# Fitting an antibody to an aminomethyltransferase C-terminal domain

A phenylalanine on a short helix marks one end of this binding site, which extends across several strands and loops. The target is a bacterial aminomethyltransferase C-terminal domain-containing protein, and the binder is an antibody Fv. Nothing here is measured: structures and binding effects alike are computational predictions.

Target: MQGVQMAGKRLPLPGTKVYVEGREVGEVSSGVFSPMLDCGIAFAFVDSSIPLGTPCTLELRGRHEPATIVSKRFLKKAKS

Starting design: VH: QVQLQESGPGLVKPSETLSLTCTVSGYSLSNVFSFNWIRQPFGKGLEWMGYIFYNGDPNFNPSLKNRVTISRDTSKNQFSLKLSSVTAADTAVYYCARGKAPFKLAYWGQGTTVTVSS VL: DIQMTQSPSSLSASVGDRVTITCRASQDSLRWHNWYQQKPGKAPKLLIYYANRLQSGVPSRFSGSGSGTDYTFTISSLQPEDIATYFCQQHLGLTWTFGGGTKLEIK

A model of the two together, with the target as the first chain:
């Protein structure tokens, strides 16, 4: 399990697909807004071979929203 | 208000190492996603050199052939660039830049000019 | 690496004109394109990210569009303060490439 930091404030729902370079690589388990980062964040099941910092998109209501692969540990601190 | 300021020698001799520091104020490094170095040769476009990620992991432009090192010192709110074996082609304005996401470089320093000359 | 061909390299237009600048990537960059404005002696300023998303605080006369290999930046009604050089940038994956820039002047 890794994290996802959204470029914007939208929150992904559980089951939202995660894409890297056009390929589905995982899905969201939970999402929340981070006041500290002023953006949406999510925990997601993503292929562990994908480096942190990799650009990704989350498919929200038929649209791809830009985001970044981050560590689970980083997101736990940002949830506060 | 987040501010970035580049500092370092303005003149570096060929074959030596260029060394620059970016000082960050108004924001903790632990809350910043990535720190980037970008350069612009005089009269030319922008070249991304690399970044250091919030966890300390670097990522570098492959075209710089492992000449680049980027590091950080969170206790001083600083990150730095070293470029080894410089030539006249490395003469440029050097910028540090950051964003909450690596692809959104919303905060830039004013830039510092480095000249490589004998 | 993805090469970026930005055109035109320079352009001159009148206040109120619609201005269009294009960027072509050597391969599909999946909308991972930004646009920056750089005024003389200043650092670049982010205007557009992810092809068509407006950065906070940027006037709505600036917009972006495109997909695949072809991307367009538009100023709907040129203002005097828009004199600058404009750069596109791609960042698919972990490496970044800038276009050559477009120098915009006002007649």

Numbering is sequential along each chain. Each trial is compared with the parent sequence, the best design up to that point.

## The central strands and the glutamate loop

Heavy-chain P102 rests on target T68, and light-chain L30 on target E21. Is the binder worse after heavy-chain P102G + light-chain L30G?

Prediction: no, it binds about the same. The variant has no reliable pose to explain why, and the parent sequence stays.

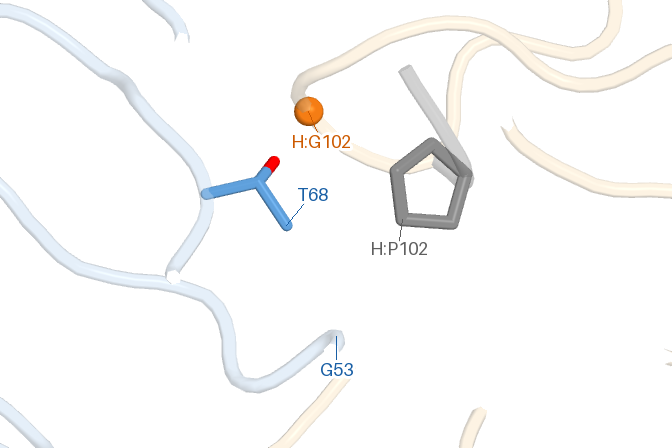
Heavy-chain P102G overlaid on the parent pose near G53 and T68, with the old side chain gray, the new one orange and target residues blue. Each close-up shows one of several predicted models, with close polar atoms joined by dashes; the text follows the consensus of the predictions, so the two can differ.

Light-chain Y50 lies against target T57 and P66. Would one expect Y50Q to bind less well?

Prediction: yes, binding weakens, and the edit is dropped. The pose is uncertain, but glutamine plausibly cannot replace a flat ring against proline.

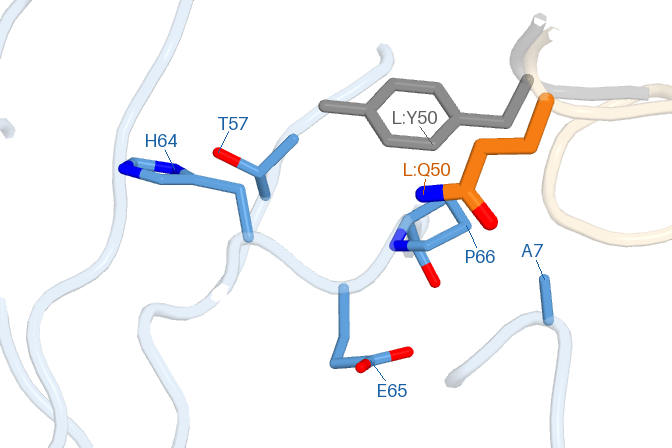
Light-chain Y50Q overlaid on the parent pose near target T57 and P66.

What is the verdict on light-chain L30Y, replacing the leucine that touches target E21?

Prediction: favorable, with stronger binding. Tyrosine covers both E21 and G22, while light-chain H91 gains contact with target P55. A broad ring probably suits the backbone that glycine leaves exposed. The edit is kept.

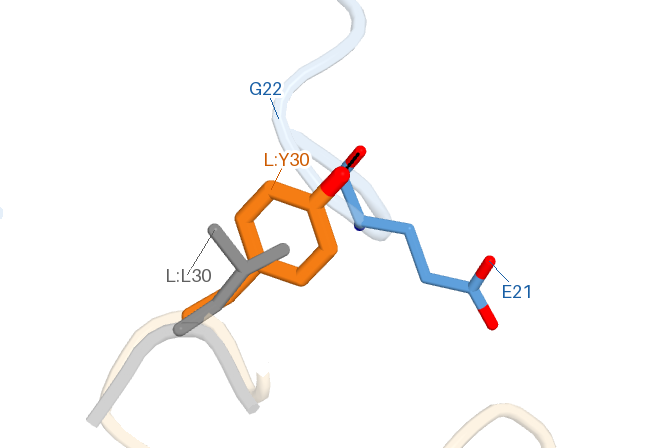
Light-chain L30Y beside target E21 and G22.

Light-chain Y30 now covers target E21 and G22, and light-chain L92 also touches E21. Is the binder worse after Y30D + L92G?

Prediction: yes, much worse, and neither edit stays. No dependable pose emerges. Lost packing and an acid facing glutamate could both contribute.

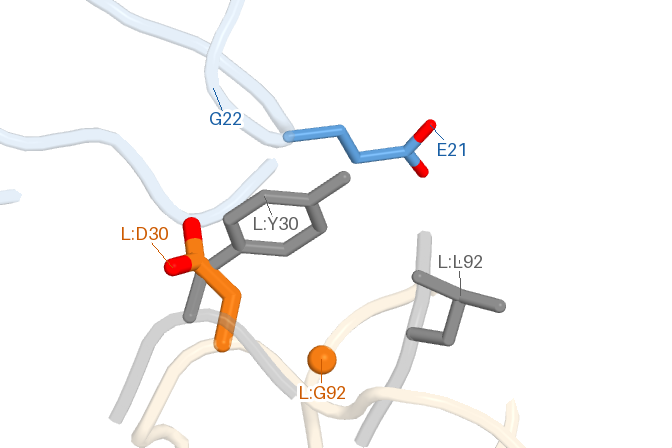
Light-chain Y30D + L92G near target E21 and G22.

## The helix and neighboring strands

Heavy-chain Y54 packs against target V70 and F74 and hydrogen-bonds to S71, while light-chain H91 touches target P55. Would one expect heavy-chain Y54D + light-chain H91Y to bind less well?

Prediction: yes, far less well, so both are dropped. The pose is unresolved. Aspartate seems ill suited to this nonpolar patch, though the second edit may also hurt.

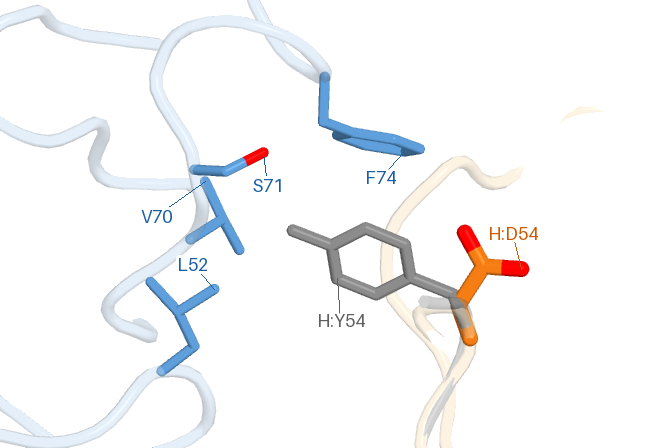
Heavy-chain Y54D overlaid on the parent pose near target V70, S71 and F74.

Heavy-chain N55 grazes target L52, and light-chain Y50 covers target T57 and P66. What is the verdict on heavy-chain N55Y + light-chain Y50M?

Prediction: unfavorable, with much weaker binding and no reliable pose. Both are discarded. Methionine is nonpolar but lacks a ring, which may matter here, although N55Y confounds the comparison.

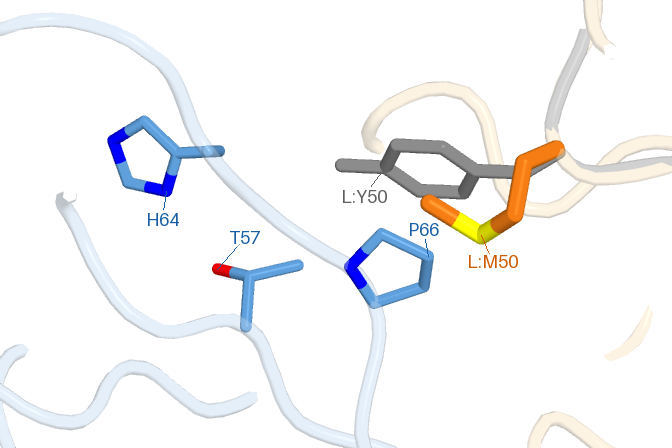
Light-chain Y50M overlaid on the parent pose near target T57, H64 and P66.

Heavy-chain Y54 contacts target V70, S71 and F74, whereas heavy-chain K100 only brushes target Q5. Is the binder worse after Y54K + K100F?

Prediction: yes, far worse, and the parent sequence stands. The pose is again uncertain. Both charges tried at position 54 fare poorly, suggesting a need for the ring, but neither is tested alone.

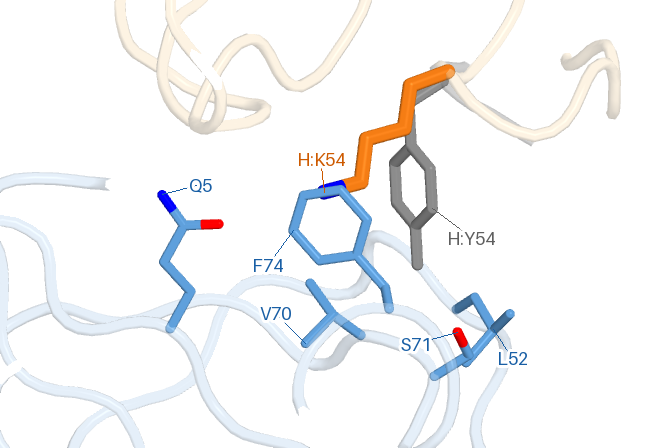
Heavy-chain Y54K overlaid on the parent pose near target V70, S71 and F74.

## The heavy-chain loops

Heavy-chain N31 lightly touches target M36, L37 and F74, and heavy-chain F103 rests on target A7. Would one expect N31Y + F103Y to bind less well?

Prediction: no, binding improves, and both carry forward. Y31 packs against target M36 and A78, while Y103 meets target A67 and hydrogen-bonds to its backbone. Either the added surface or the new hydroxyl could be responsible.

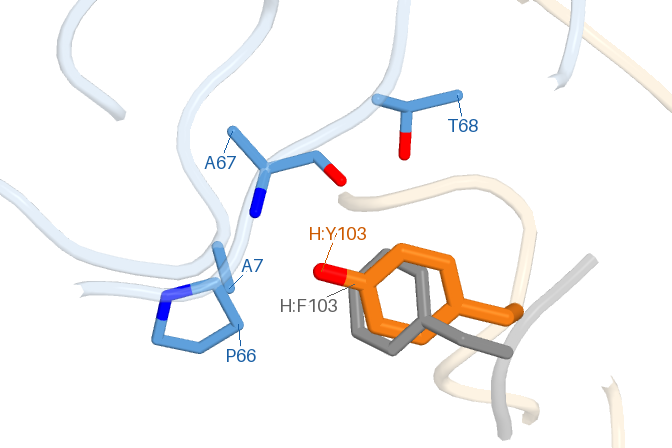
Heavy-chain F103Y among target A7, P66, A67 and T68.

Heavy-chain S34 makes no consistent target contact. What is the verdict on S34Y?

Prediction: unfavorable by a wide margin, so serine stays. Tyrosine reaches target G53, but the pose shifts. Heavy-chain F33 loses target V70 and F74, and heavy-chain Y103 loses its bond to A67. The added bulk apparently displaces more useful contacts.

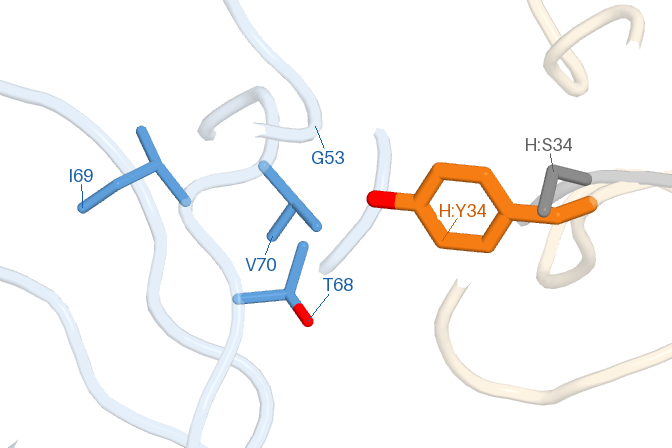
Heavy-chain S34Y near target G53, T68, I69 and V70.

Heavy-chain Y27 skims target M36 and L37, and light-chain G93 skims target P55. Is the binder worse after heavy-chain Y27H + light-chain G93D?

Prediction: yes, much worse, and both are dropped. Neither new residue holds a contact. Heavy-chain Y103 also leaves target A67, and light-chain L94 leaves target G53. These marginal positions may help seat their loops.

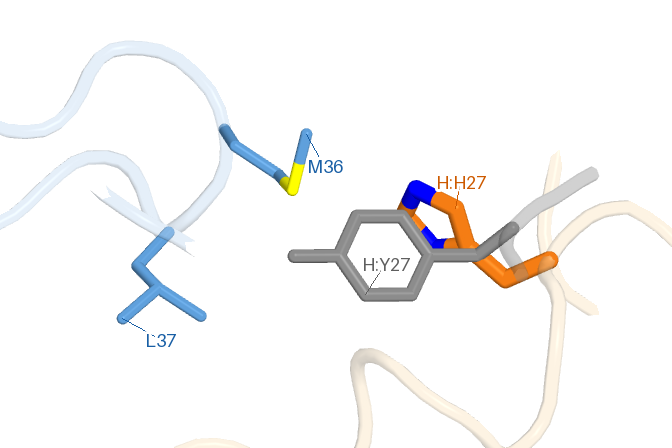
Heavy-chain Y27H near target M36 and L37.

## The acidic residues flanking the site

Light-chain W32 spans target P55, C56, T57 and P66, and light-chain L92 touches target E21. Would one expect W32F + L92R to bind less well?

Prediction: no, it binds better, and both are kept. F32 retains only P55 and C56, and heavy-chain Y103 stops packing on target A67. However, R92 both packs against E21 and forms a salt bridge with it. That pairing is a plausible source of the gain, though it is not isolated.

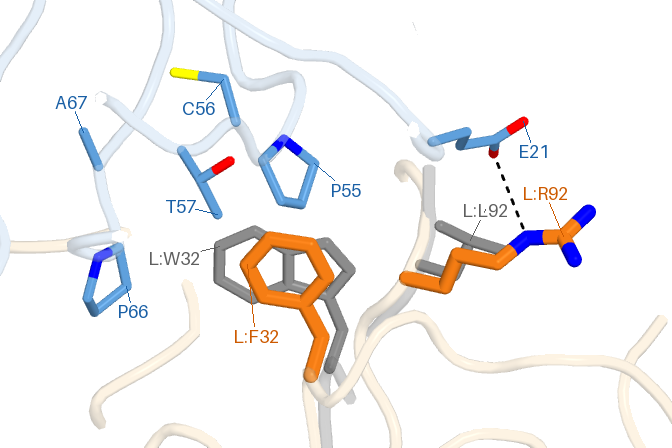
Light-chain W32F + L92R near target E21, P55, C56, T57 and P66.

Heavy-chain K100 hydrogen-bonds through its backbone to target Q5, while light-chain W96 has no stable target contact. What is the verdict on heavy-chain K100R + light-chain W96L?

Prediction: favorable, with stronger binding, and both carry forward. R100 keeps the backbone bond and packs against target D38, while L96 stays off the target. Heavy-chain Y27 now packs on target M36 and bonds to its backbone, and heavy-chain Y103 switches its backbone partner from A67 to G53. Arginine's reach may help, as may loops settling around the smaller leucine.

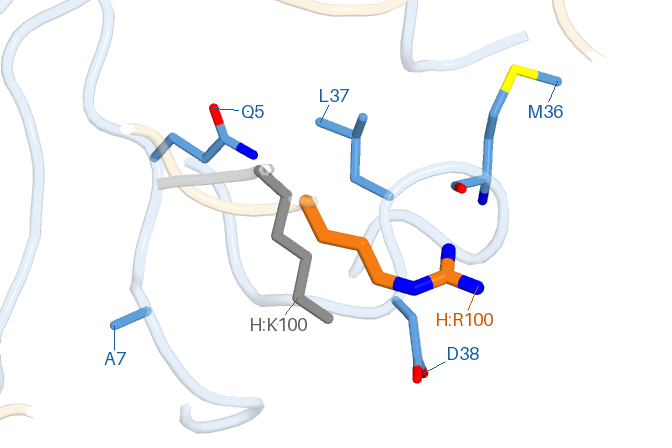
Heavy-chain K100R near target Q5, L37 and D38.

## The helix edge and the central strands

Heavy-chain S30 sits against target K77, and light-chain H91 against target P55. Is the binder worse after heavy-chain S30T + light-chain H91A?

Prediction: no, it binds about the same, and the parent sequence stays. Both contacts fade. Heavy-chain V32 and Y54 gain contacts while heavy-chain Y27 and F33 lose some, perhaps balancing out.

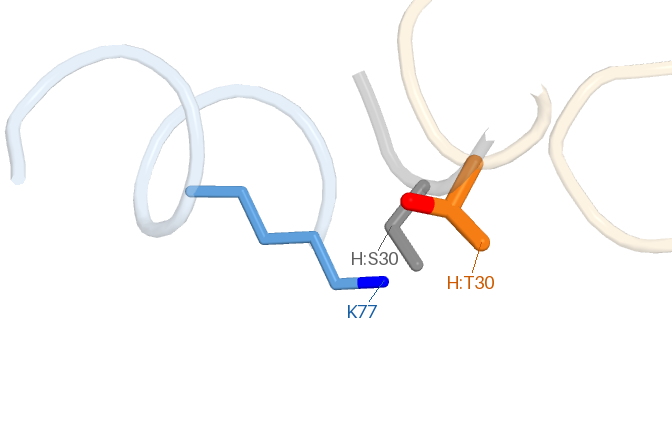
Heavy-chain S30T beside target K77.

Neither heavy-chain L29 nor S34 consistently touches the target. Would one expect L29I + S34Y to bind less well?

Prediction: yes, binding is weaker, and both are dropped. I29 stays off the target, while Y34 packs on target G53 and T68 and bonds to the G53 backbone. Despite further gains by heavy-chain V32 and Y54, heavy-chain Y27 loses target M36 and heavy-chain F33 loses V70. Again, bulk at position 34 seems to disturb its neighbors.

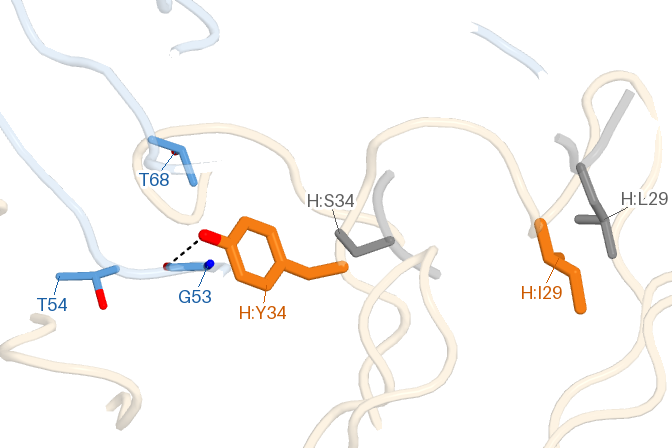
Heavy-chain L29I + S34Y near target G53, T54 and T68.

Heavy-chain P102 touches target T68, and light-chain Y50 covers target T57 and P66. What is the verdict on heavy-chain P102Y + light-chain Y50N?

Prediction: unfavorable, with far weaker binding and no trustworthy pose. Neither is kept. Losing the ring at position 50 probably contributes, and tyrosine may crowd position 102.

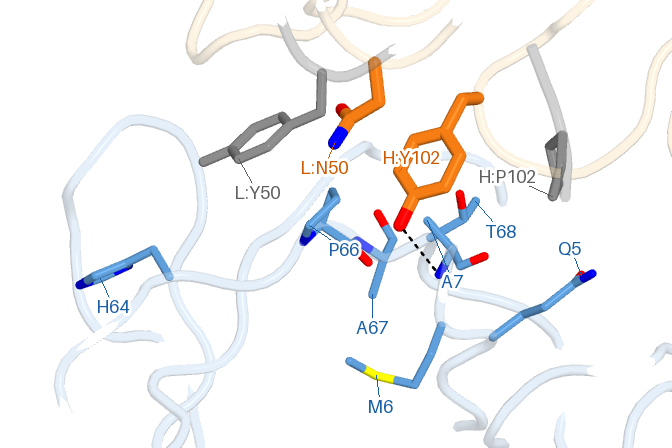
Heavy-chain P102Y + light-chain Y50N overlaid on the parent pose near target A7, P66 and T68.

## The whole interface

The best design combines heavy-chain N31Y + K100R + F103Y with light-chain L30Y + W32F + L92R + W96L. It is predicted to bind far better than the starting design, with a confidently modelled interface.

Final design: VH: QVQLQESGPGLVKPSETLSLTCTVSGYSLSYVFSFNWIRQPFGKGLEWMGYIFYNGDPNFNPSLKNRVTISRDTSKNQFSLKLSSVTAADTAVYYCARGRAPYKLAYWGQGTTVTVSS VL: DIQMTQSPSSLSASVGDRVTITCRASQDSYRFHNWYQQKPGKAPKLLIYYANRLQSGVPSRFSGSGSGTDYTFTISSLQPEDIATYFCQQHRGLTLTFGGGTKLEIK

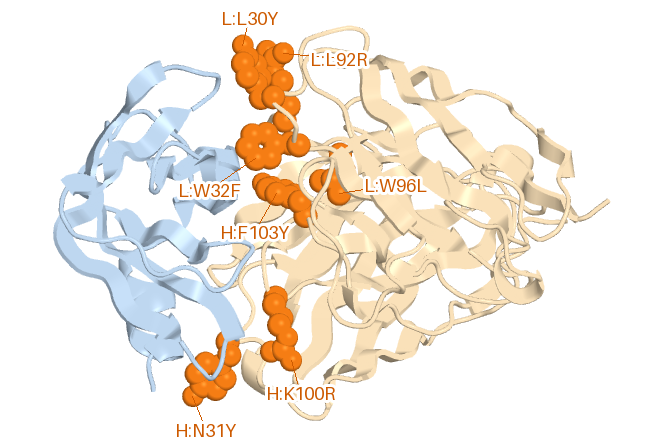
The final complex, with the target pale blue, the binder pale orange and changed side chains as orange spheres.

The predictions favor aromatic coverage across this target. Heavy-chain F33 and Y54 cover the V70 and F74 patch, heavy-chain Y27 and Y31 meet M36, and heavy-chain F53 and Y103 flank G53. Light-chain Y30 lies on the E21 loop, F32 on P55 and C56, and Y50 on T57 and P66. Of these, only the two light-chain tyrosines are supported by single edits.

The favored design also sets arginines against the target's acids: light-chain R92 at E21, light-chain R53 at E65, and heavy-chain R100 beside D38. Hydrogen bonds to target backbone supplement the packing.

The predictions argue against replacing light-chain Y50 with a nonaromatic residue or putting tyrosine at heavy-chain 34, where new contacts cost existing ones. Less certainly, since the edits come in pairs, they discourage charge at heavy-chain 54, aspartate at light-chain 30 or 93, histidine at heavy-chain 27 and bulk at heavy-chain 102.